Substitutions in a minibinder against VacJ

The target is bacterial VacJ: MHEFEKFGFVNRTALAIKPKKPFHDWLQSIEADDYGDYLKDSDVYLLPDYDDIKQMEAWLKKNFDLIFSEQLNQWYVDDSLWPQKRTFKMFNEWFDYWLCTMVSDTQQSQLSK

The starting binder is: QLQPSNVTEEEAQELYEAFKAAFGASAKTISLVSILRFLKESPEGQEYVEAAEEEAGGDPEEAAFILLRLLKRLRRLFLRFFEAEQ

This is the structural model for those sequences.
């Protein structure tokens, strides 16, 4: 029996996301400091358990600003200094992201919030 | 021996009190930018910056990763501590 046969299924899809240079430039413009090395990490958001990538793309196109604003809020909470007219085009310029249709859990303990 | 990659809740509580004294505690102060500034500018926080550099073995990219993980954990814990005080 292989250890991977114990992996669990998570009834979600996922979005992995990483800020790009425009995000770094914005953050640097409001907090004059070098944040480059700190912006090399990625976040994962669990999305609804969609059947295919086209449903995930539609969700993101409709809901991208939830993700965009949550990313901004982690770093700087004063929303008066955020980019104000946030479009999906801007989201694609400010982030690299990957839509993942399958989430597997390598652990046996239950996920918690 | 401080381990920034594995900060305990007790250590985070101590940092929270120092952060609160220096920056105040509110929804508007508990952010990654403010916590990073606190770690770099306070005596209490500087110990963790130095420990992260030591844990990284002098590799600045690894030190930044350790610090980023610490910042995210501290933000989560500080927000929880703040809410508990309300």
């Amino acid at each position: 029996m292989h250890e991977f046969e114990k992996f669990g299924f998570v009834n979600r899809t996922a979005l992995a996301i990483k800020p790009k240079k425009p995000f770094h430039d914005w953050l640097q413009s409001i907090e004059a400091d070098d944040y480059g090395d700190y912006l090399k990490d990625s976040d994962v958001y669990l999305l609804p358990d969609y059947d295919d990538i086209k449903q995930m793309e539609a969700w993101l196109k409709k809901n991208f600003d939830l993700i965009f604003s949550e990313q901004l809020n982690q770093w700087y909470v004063d929303d008066s200094l955020w980019p104000q007219k946030r479009t999906f085009k801007m989201f694609n310029e400010w982030f690299d992201y990957w839509l993942c249709t399958m989430v597997s859990d390598t652990q046996q303990s239950q996920l918690s919030k | 021996q401080l381990q920034p990659s594995n900060v305990t809740e007790e250590e985070a509580q101590e940092l929270y009190e120092a952060f609160k004294a220096a920056f105040g505690a509110s929804a508007k102060t508990i952010s990654l930018v403010s916590i990073l500034r606190f770690l770099k500018e306070s005596p209490e926080g500087q110990e963790y910056v130095e420990a992260a550099e030591e844990e990284a073995g002098g590799d600045p990219e690894e030190a930044a990763f350790i610090l980023l993980r610490l910042l995210k954990r501290l933000r989560r814990l500080f927000l929880r501590f703040f809410e508990a005080e309300q």

Every structure and effect described here comes from computational prediction, not from measurement.

1. K72Y replaces a lysine on binder helix 4 that forms salt bridges with target Asp41 and Asp43. Checked in silico against the starting baseline, it looks like a downgrade. Tyr72 only grazes target Asp43 and Gln74, so the likely cost is the loss of a positive charge beside two carboxylates. The baseline stays.

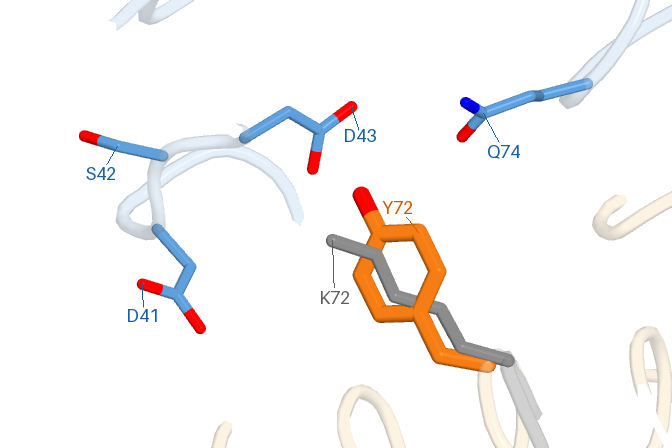
K72Y near target Asp41, Asp43 and Gln74, with the old side chain gray, the new one orange and target residues blue. Dashes in these pictures mark polar contacts in a single prediction; the text counts only contacts that most of the models share.

2. L32A and V33E alter neighbors on binder helix 2. Leu32 rests against target Gln74 and Trp75, Val33 against target Glu31 and Trp75, and their backbones hydrogen bond to those of Gln74 and Trp75, respectively. In summary, the direction of predicted binding is sharply downward. The binder can no longer be placed reliably. Lost nonpolar surface and a new acid near target Glu31 are both plausible causes, and neither substitution is kept.

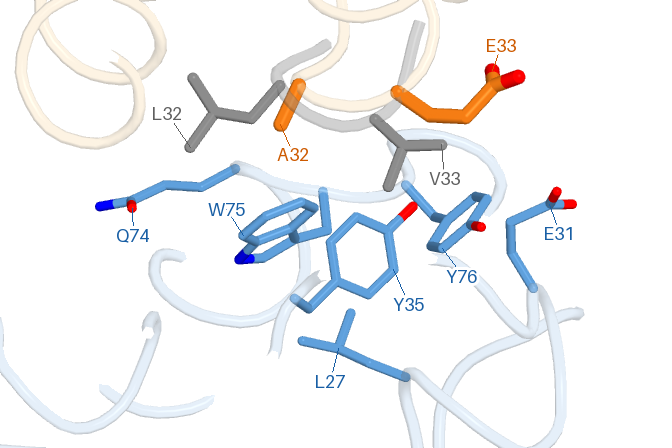
L32A and V33E with target Glu31, Tyr35, Gln74 and Trp75.

3. R75T shortens a helix 4 arginine that lies against target Gln74. The variant is predicted to leave this binder less able to bind VacJ. Thr75 makes no lasting contact, and a new hydrogen bond from binder Ser31 to the backbone of target Trp75 does not compensate. Threonine probably lacks the reach, so Arg75 stays.

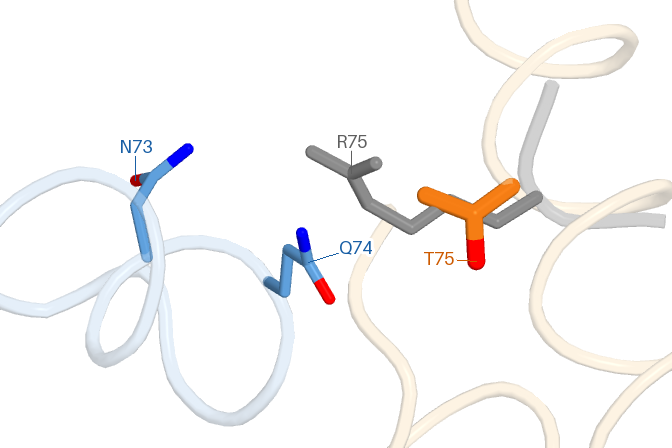
R75T beside target Asn73 and Gln74.

4. L32N changes the leucine against target Gln74 and Trp75, and L67E changes a helix 4 leucine that brushes target Tyr38. What the pair does, basically, is reduce predicted binding. Asn32 keeps the old contacts and Glu67 hydrogen bonds to Tyr38, but binder Glu61 loses its salt bridge with target Lys40, and binder Leu68 leaves target Trp75. Polar groups may suit these aromatic surroundings poorly, though neither substitution can be singled out. Both are dropped.

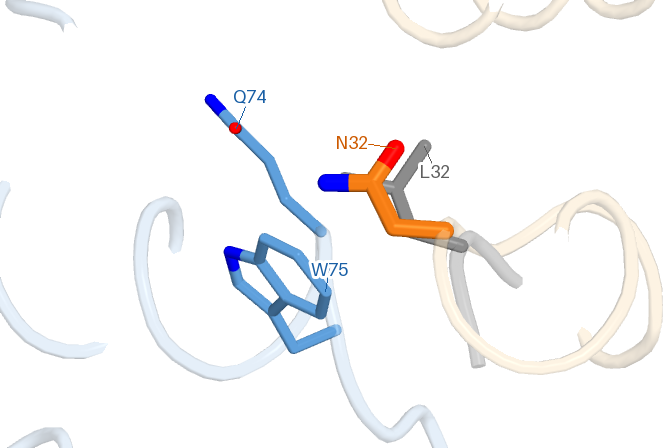
L32N beside target Gln74 and Trp75.

5. L32A trims the same leucine at target Gln74 and Trp75, while A64S adds a hydroxyl where helix 4 meets target Asp37. Taken together, they appear to disfavor modelled binding. Ser64 still touches Asp37. Ala32 keeps its backbone hydrogen bond but no longer packs against Gln74, and binder Leu71 replaces Leu68 against Trp75. A poorer fit at position 32 may contribute. The baseline is unchanged.

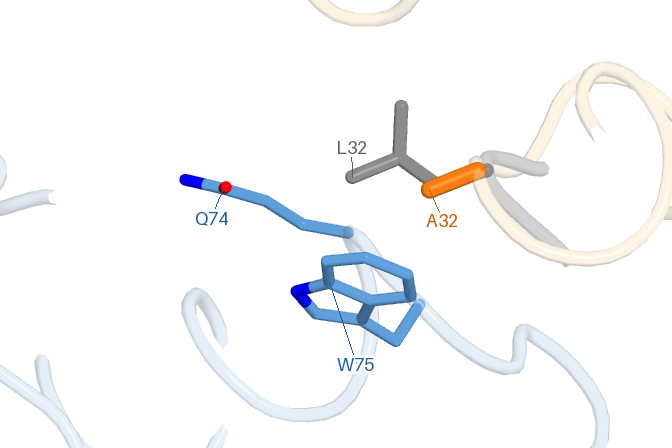
L32A beside target Gln74 and Trp75.

6. E61K reverses a helix 4 charge paired with target Lys40, and K72L removes the charge paired with target Asp41 and Asp43. Checked in silico, this design looks like a large downgrade. Both positions lose their salt bridges: Lys61 merely skims target Asp37, and Leu72 skims target Asp41 and Gln74. As in design 1, charge pairing seems to matter, and the original residues remain.

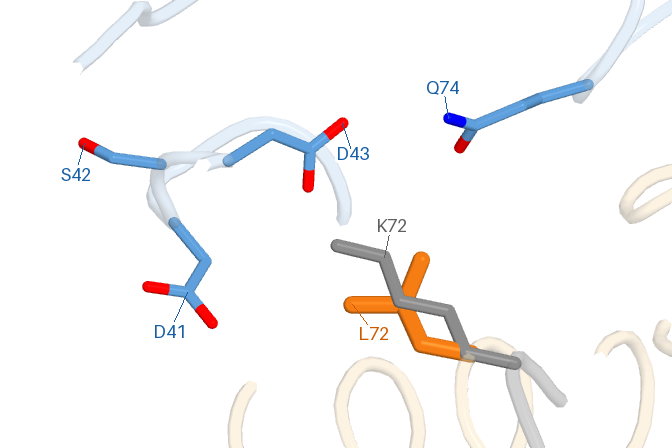
K72L with target Asp41, Asp43 and Gln74.

7. L68S puts a small polar residue in place of a helix 4 leucine that contacts target Tyr38, Asp41 and Trp75. The predicted direction for binding is upward. Ser68 hydrogen bonds to Asp41 and to the backbone of Tyr38. Those bonds may help, or a smaller side chain may simply let the helix settle more comfortably. This design becomes the baseline.

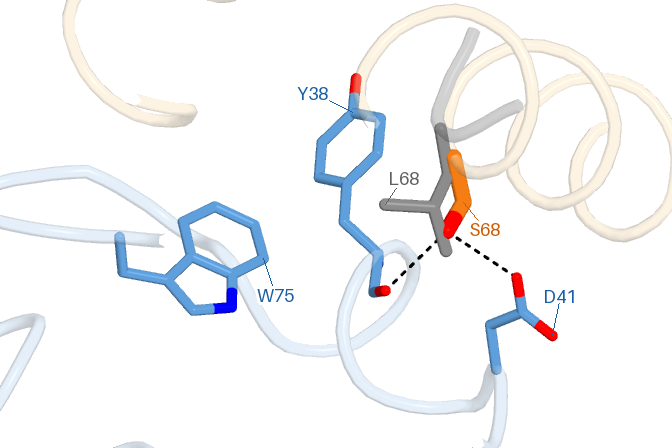
L68S among target Tyr38, Asp41 and Trp75.

8. L36F enlarges a helix 2 residue lying on target Tyr35 and Tyr38, and L67V shrinks one that now also rests on Tyr38. The variant is expected to leave the binder about as able to bind as before. Both positions keep their partners, and Phe36 adds target Asp33. Binder Ala64 and Ser68 gain contact with Tyr38, while Ser68 loses its hydrogen bond to target Asp41. Gains and losses may cancel, and the pair is not adopted.

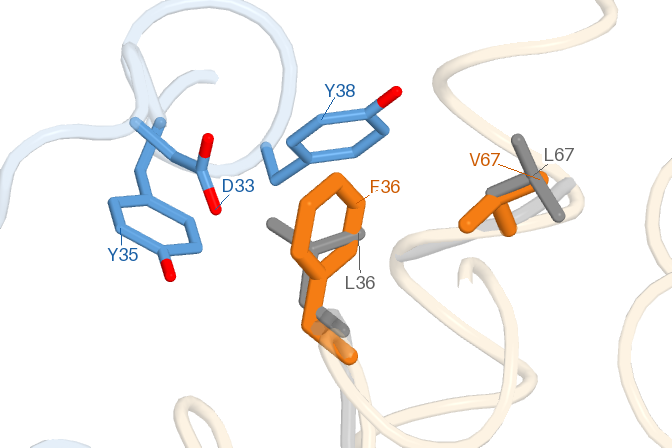
L36F and L67V with target Asp33, Tyr35 and Tyr38.

9. S68D replaces the serine bonded to target Tyr38 and Asp41, and R75N replaces the arginine against target Gln74. Basically, the two greatly reduce predicted binding. Asp68 bonds to the backbone of target Lys40 and Asp41, but binder Lys72 loses its salt bridge with Asp41, and Asn75 hardly reaches Gln74. An extra acid in an acidic patch probably compounds the loss of the arginine. Neither is retained.

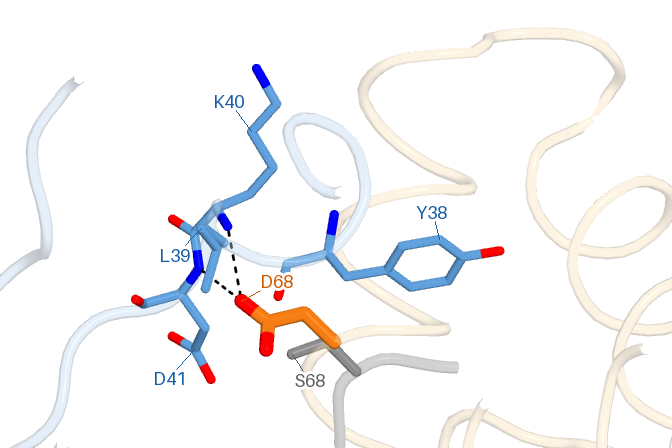
S68D with target Tyr38, Lys40 and Asp41.

10. E61D shortens a glutamate that now only grazes target Lys40, and S68L restores leucine where serine bonds to target Tyr38 and Asp41. As a pair, they appear to disfavor computed binding. Asp61 forms a salt bridge with that lysine but sits near the like charge of target Asp37. Leu68 resumes its old contacts, and design 7 suggests that this reversal explains at least part of the decline. The baseline holds.

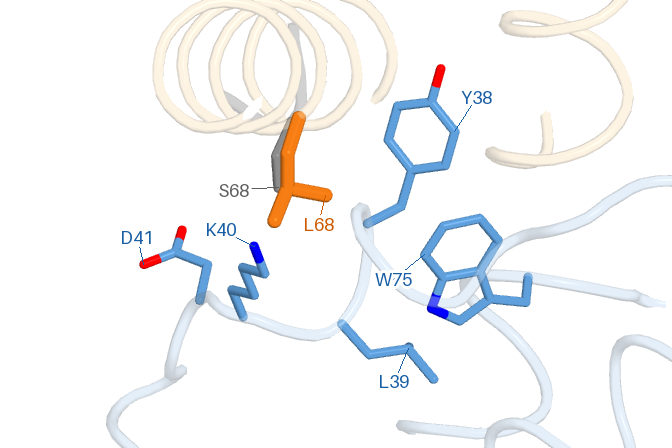
S68L with target Tyr38, Asp41 and Trp75.

11. S31I changes a binder loop residue lightly touching target Gln74 through Val77, and F65W enlarges a helix 4 ring that rests on target Asp41. In silico, the combination looks like a downgrade. Ile31 meets target Trp75 and Trp65 meets target Lys40, but Asp41 loses its hydrogen bond with binder Ser68 and its salt bridge with binder Lys72. The added bulk may displace these polar contacts. Both substitutions are set aside.

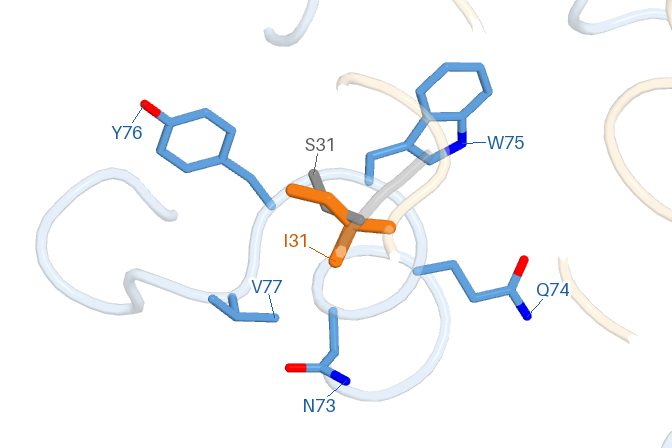
S31I alongside target Gln74, Trp75, Tyr76 and Val77.

12. R37Q neutralizes a helix 2 arginine that forms a salt bridge with target Glu31. In summary, predicted binding moves in no clear direction. Gln37 has no stable partner, binder Val33 shifts toward target Tyr76, and binder Arg75 gains a salt bridge with target Glu70. The original bridge is perhaps dispensable, or offset by the new one. The baseline keeps Arg37.

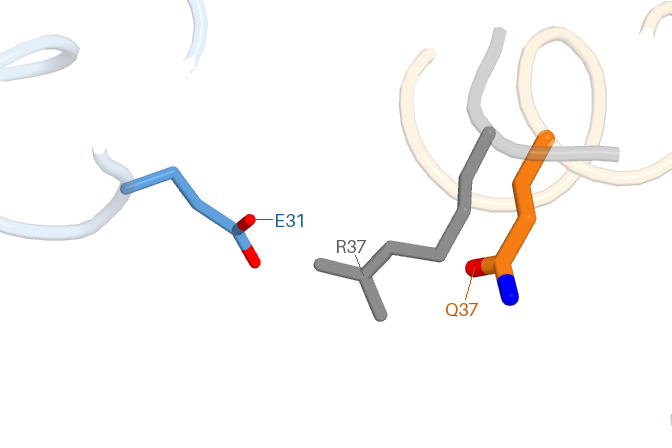
R37Q beside target Glu31.

13. R75G removes the side chain that lies along target Gln74. This variant is predicted to leave the binder less able to bind. Gly75 has no steady contact, and the hydrogen bond from binder Ser68 and salt bridge from binder Lys72 to target Asp41 are lost, although Lys72 now bonds to its backbone. As with threonine, lost reach is a likely cause, and glycine may also loosen the helix. Arg75 stays.

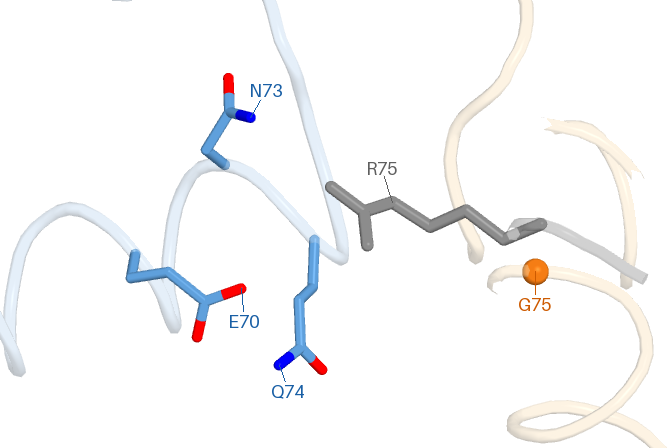
R75G with target Glu70, Asn73 and Gln74.

14. F65L replaces the ring on target Asp41, and L67I reshapes the residue on target Tyr38. What these substitutions do, basically, is boost predicted binding. Leu65 contacts target Lys40 and Ile67 stays on Tyr38. Binder Ala64 moves from target Asp37 to Tyr38 and Lys40, and binder Arg69 reaches Asp41, while Ser68 loses its hydrogen bond there. Helix 4 plausibly seats better, and both substitutions enter the baseline.

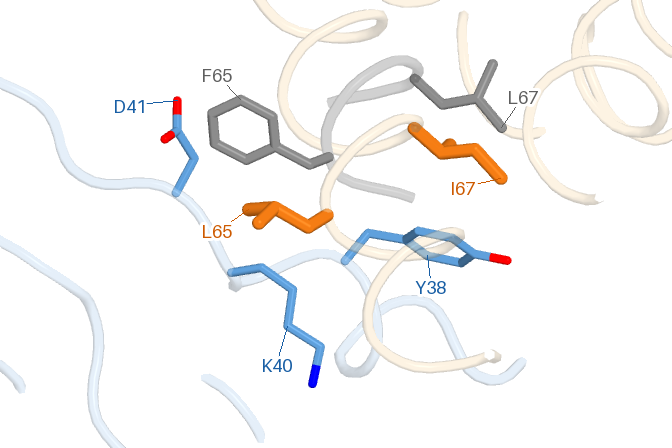
F65L and L67I with target Tyr38, Lys40 and Asp41.

15. V33Y enlarges a valine nestled among target Glu31, Tyr35, Trp75 and Tyr76, and A64F enlarges an alanine against target Tyr38 and Lys40. Taken together, they appear to disfavor modelled binding. Tyr33 hydrogen bonds to Glu31 but loses Tyr35 and Trp75, including the backbone hydrogen bond to Trp75. Phe64 lies on target Asp37 and Tyr38. One or both rings may be too large for these sites, and neither is kept.

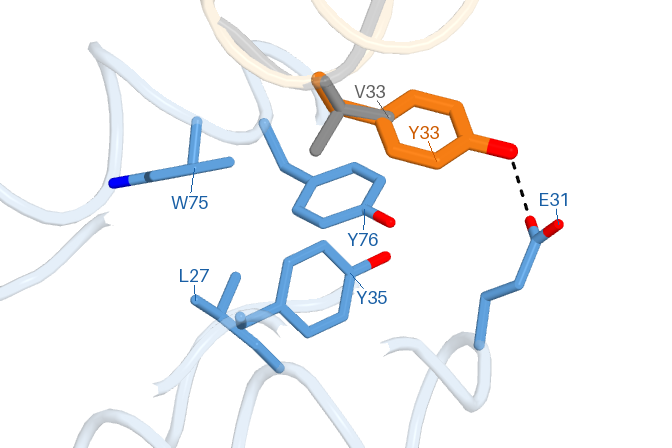
V33Y among target Glu31, Tyr35, Trp75 and Tyr76.

16. T29P alters a binder loop residue with no stable target contact, and S68A removes the hydroxyl from a serine that touches target Tyr38 and bonds to its backbone. Checked in silico, the design looks like an upgrade. Pro29 still has no steady partner, and Ala68 touches Tyr38 without the hydrogen bond. The contacts do not explain the gain; proline may stiffen the loop, or alanine may stabilize the helix. Both join the baseline.

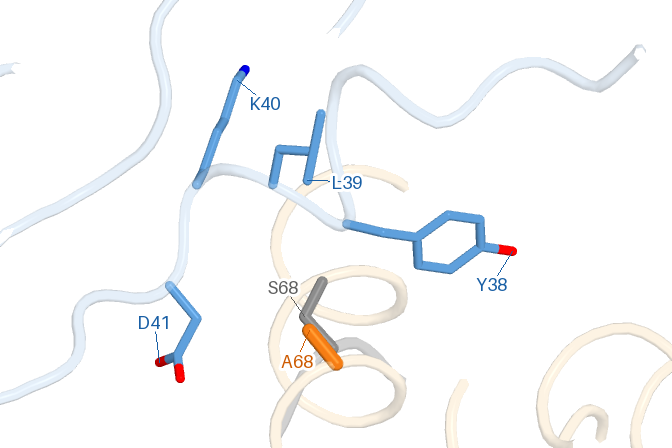
S68A with target Tyr38, Lys40 and Asp41.

17. L65F returns phenylalanine to a position where leucine contacts target Lys40 and Asp41. The direction of predicted binding is downward. Phe65 touches the same residues, but binder Arg69 loses a salt bridge with Asp41, even as binder Arg75 gains one with target Glu70. The ring may crowd Arg69. This single reversal suggests that leucine contributes to the gain in design 14, and Leu65 stays.

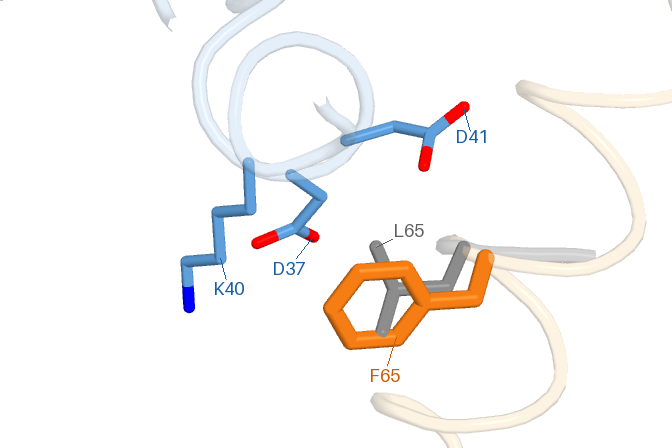
L65F with target Asp37, Lys40 and Asp41.

18. K28Y changes a binder loop lysine that brushes target Val77. K40H changes the binder's own Lys40, on helix 2, which forms a salt bridge with target Asp33 and leans on target Tyr38. The variant is expected to leave the binder far less able to bind. No dependable bound arrangement emerges. Losing the salt bridge to a shorter, mostly neutral histidine is a plausible cause, but the two effects cannot be separated. The baseline stands.

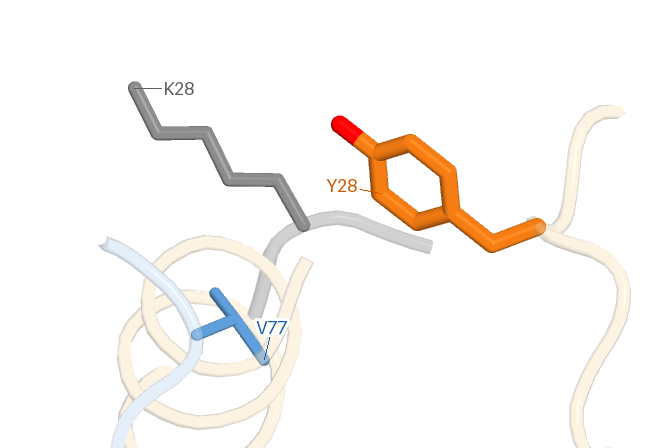
K28Y near target Val77, with the variant laid onto the baseline's pose.

The best overall is design 16, which carries T29P, F65L, L67I and L68A relative to the start. It is predicted to bind far better than the starting binder, with a confidently modelled interface.

Its sequence is: QLQPSNVTEEEAQELYEAFKAAFGASAKPISLVSILRFLKESPEGQEYVEAAEEEAGGDPEEAALIIARLLKRLRRLFLRFFEAEQ

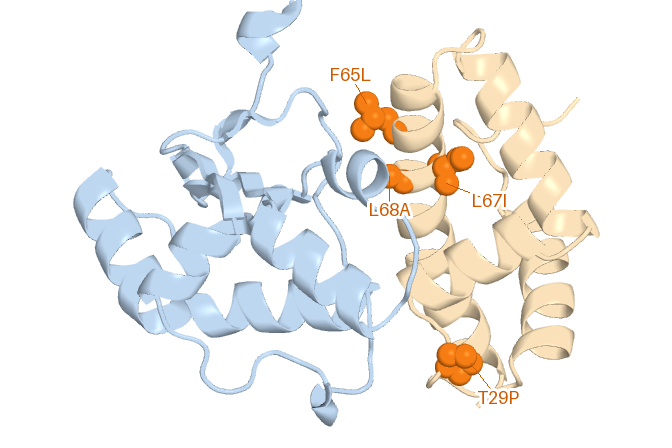
The final complex, with the target pale blue, the binder pale orange and side chains that differ from the start as orange spheres.

The predictions favor a binder that meets VacJ with helices 2 and 4. On helix 2, they favor medium-sized nonpolar residues: Leu32 and Val33 pair their backbones with target Gln74 and Trp75, while Leu36 covers target Tyr35 and Tyr38. Phenylalanine also seems tolerated at 36. On helix 4, the preferred face is compact, with Ala64, Leu65, an aliphatic residue at 67 and a small uncharged residue, alanine or serine, at 68.

Around this core, the predictions favor long, mostly positive side chains. Binder Lys72 pairs with target Asp41 and Asp43, Arg69 with target Asp41, and Lys40 with target Asp33, while Arg75 reaches target Gln74. Binder Glu61 supplies the opposite charge for target Lys40. Single substitutions support Lys72 and Arg75 most directly, whereas Arg37 appears replaceable.

The predictions argue against removing the charge at binder position 72, shortening 75, or placing leucine at 68 or an aromatic ring at 65. Less certainly, because the evidence comes from paired substitutions, they also disfavor a small or polar residue at 32, acids at 33, 67 or 68, large rings at 33 or 64, and loss of the lysine at 40.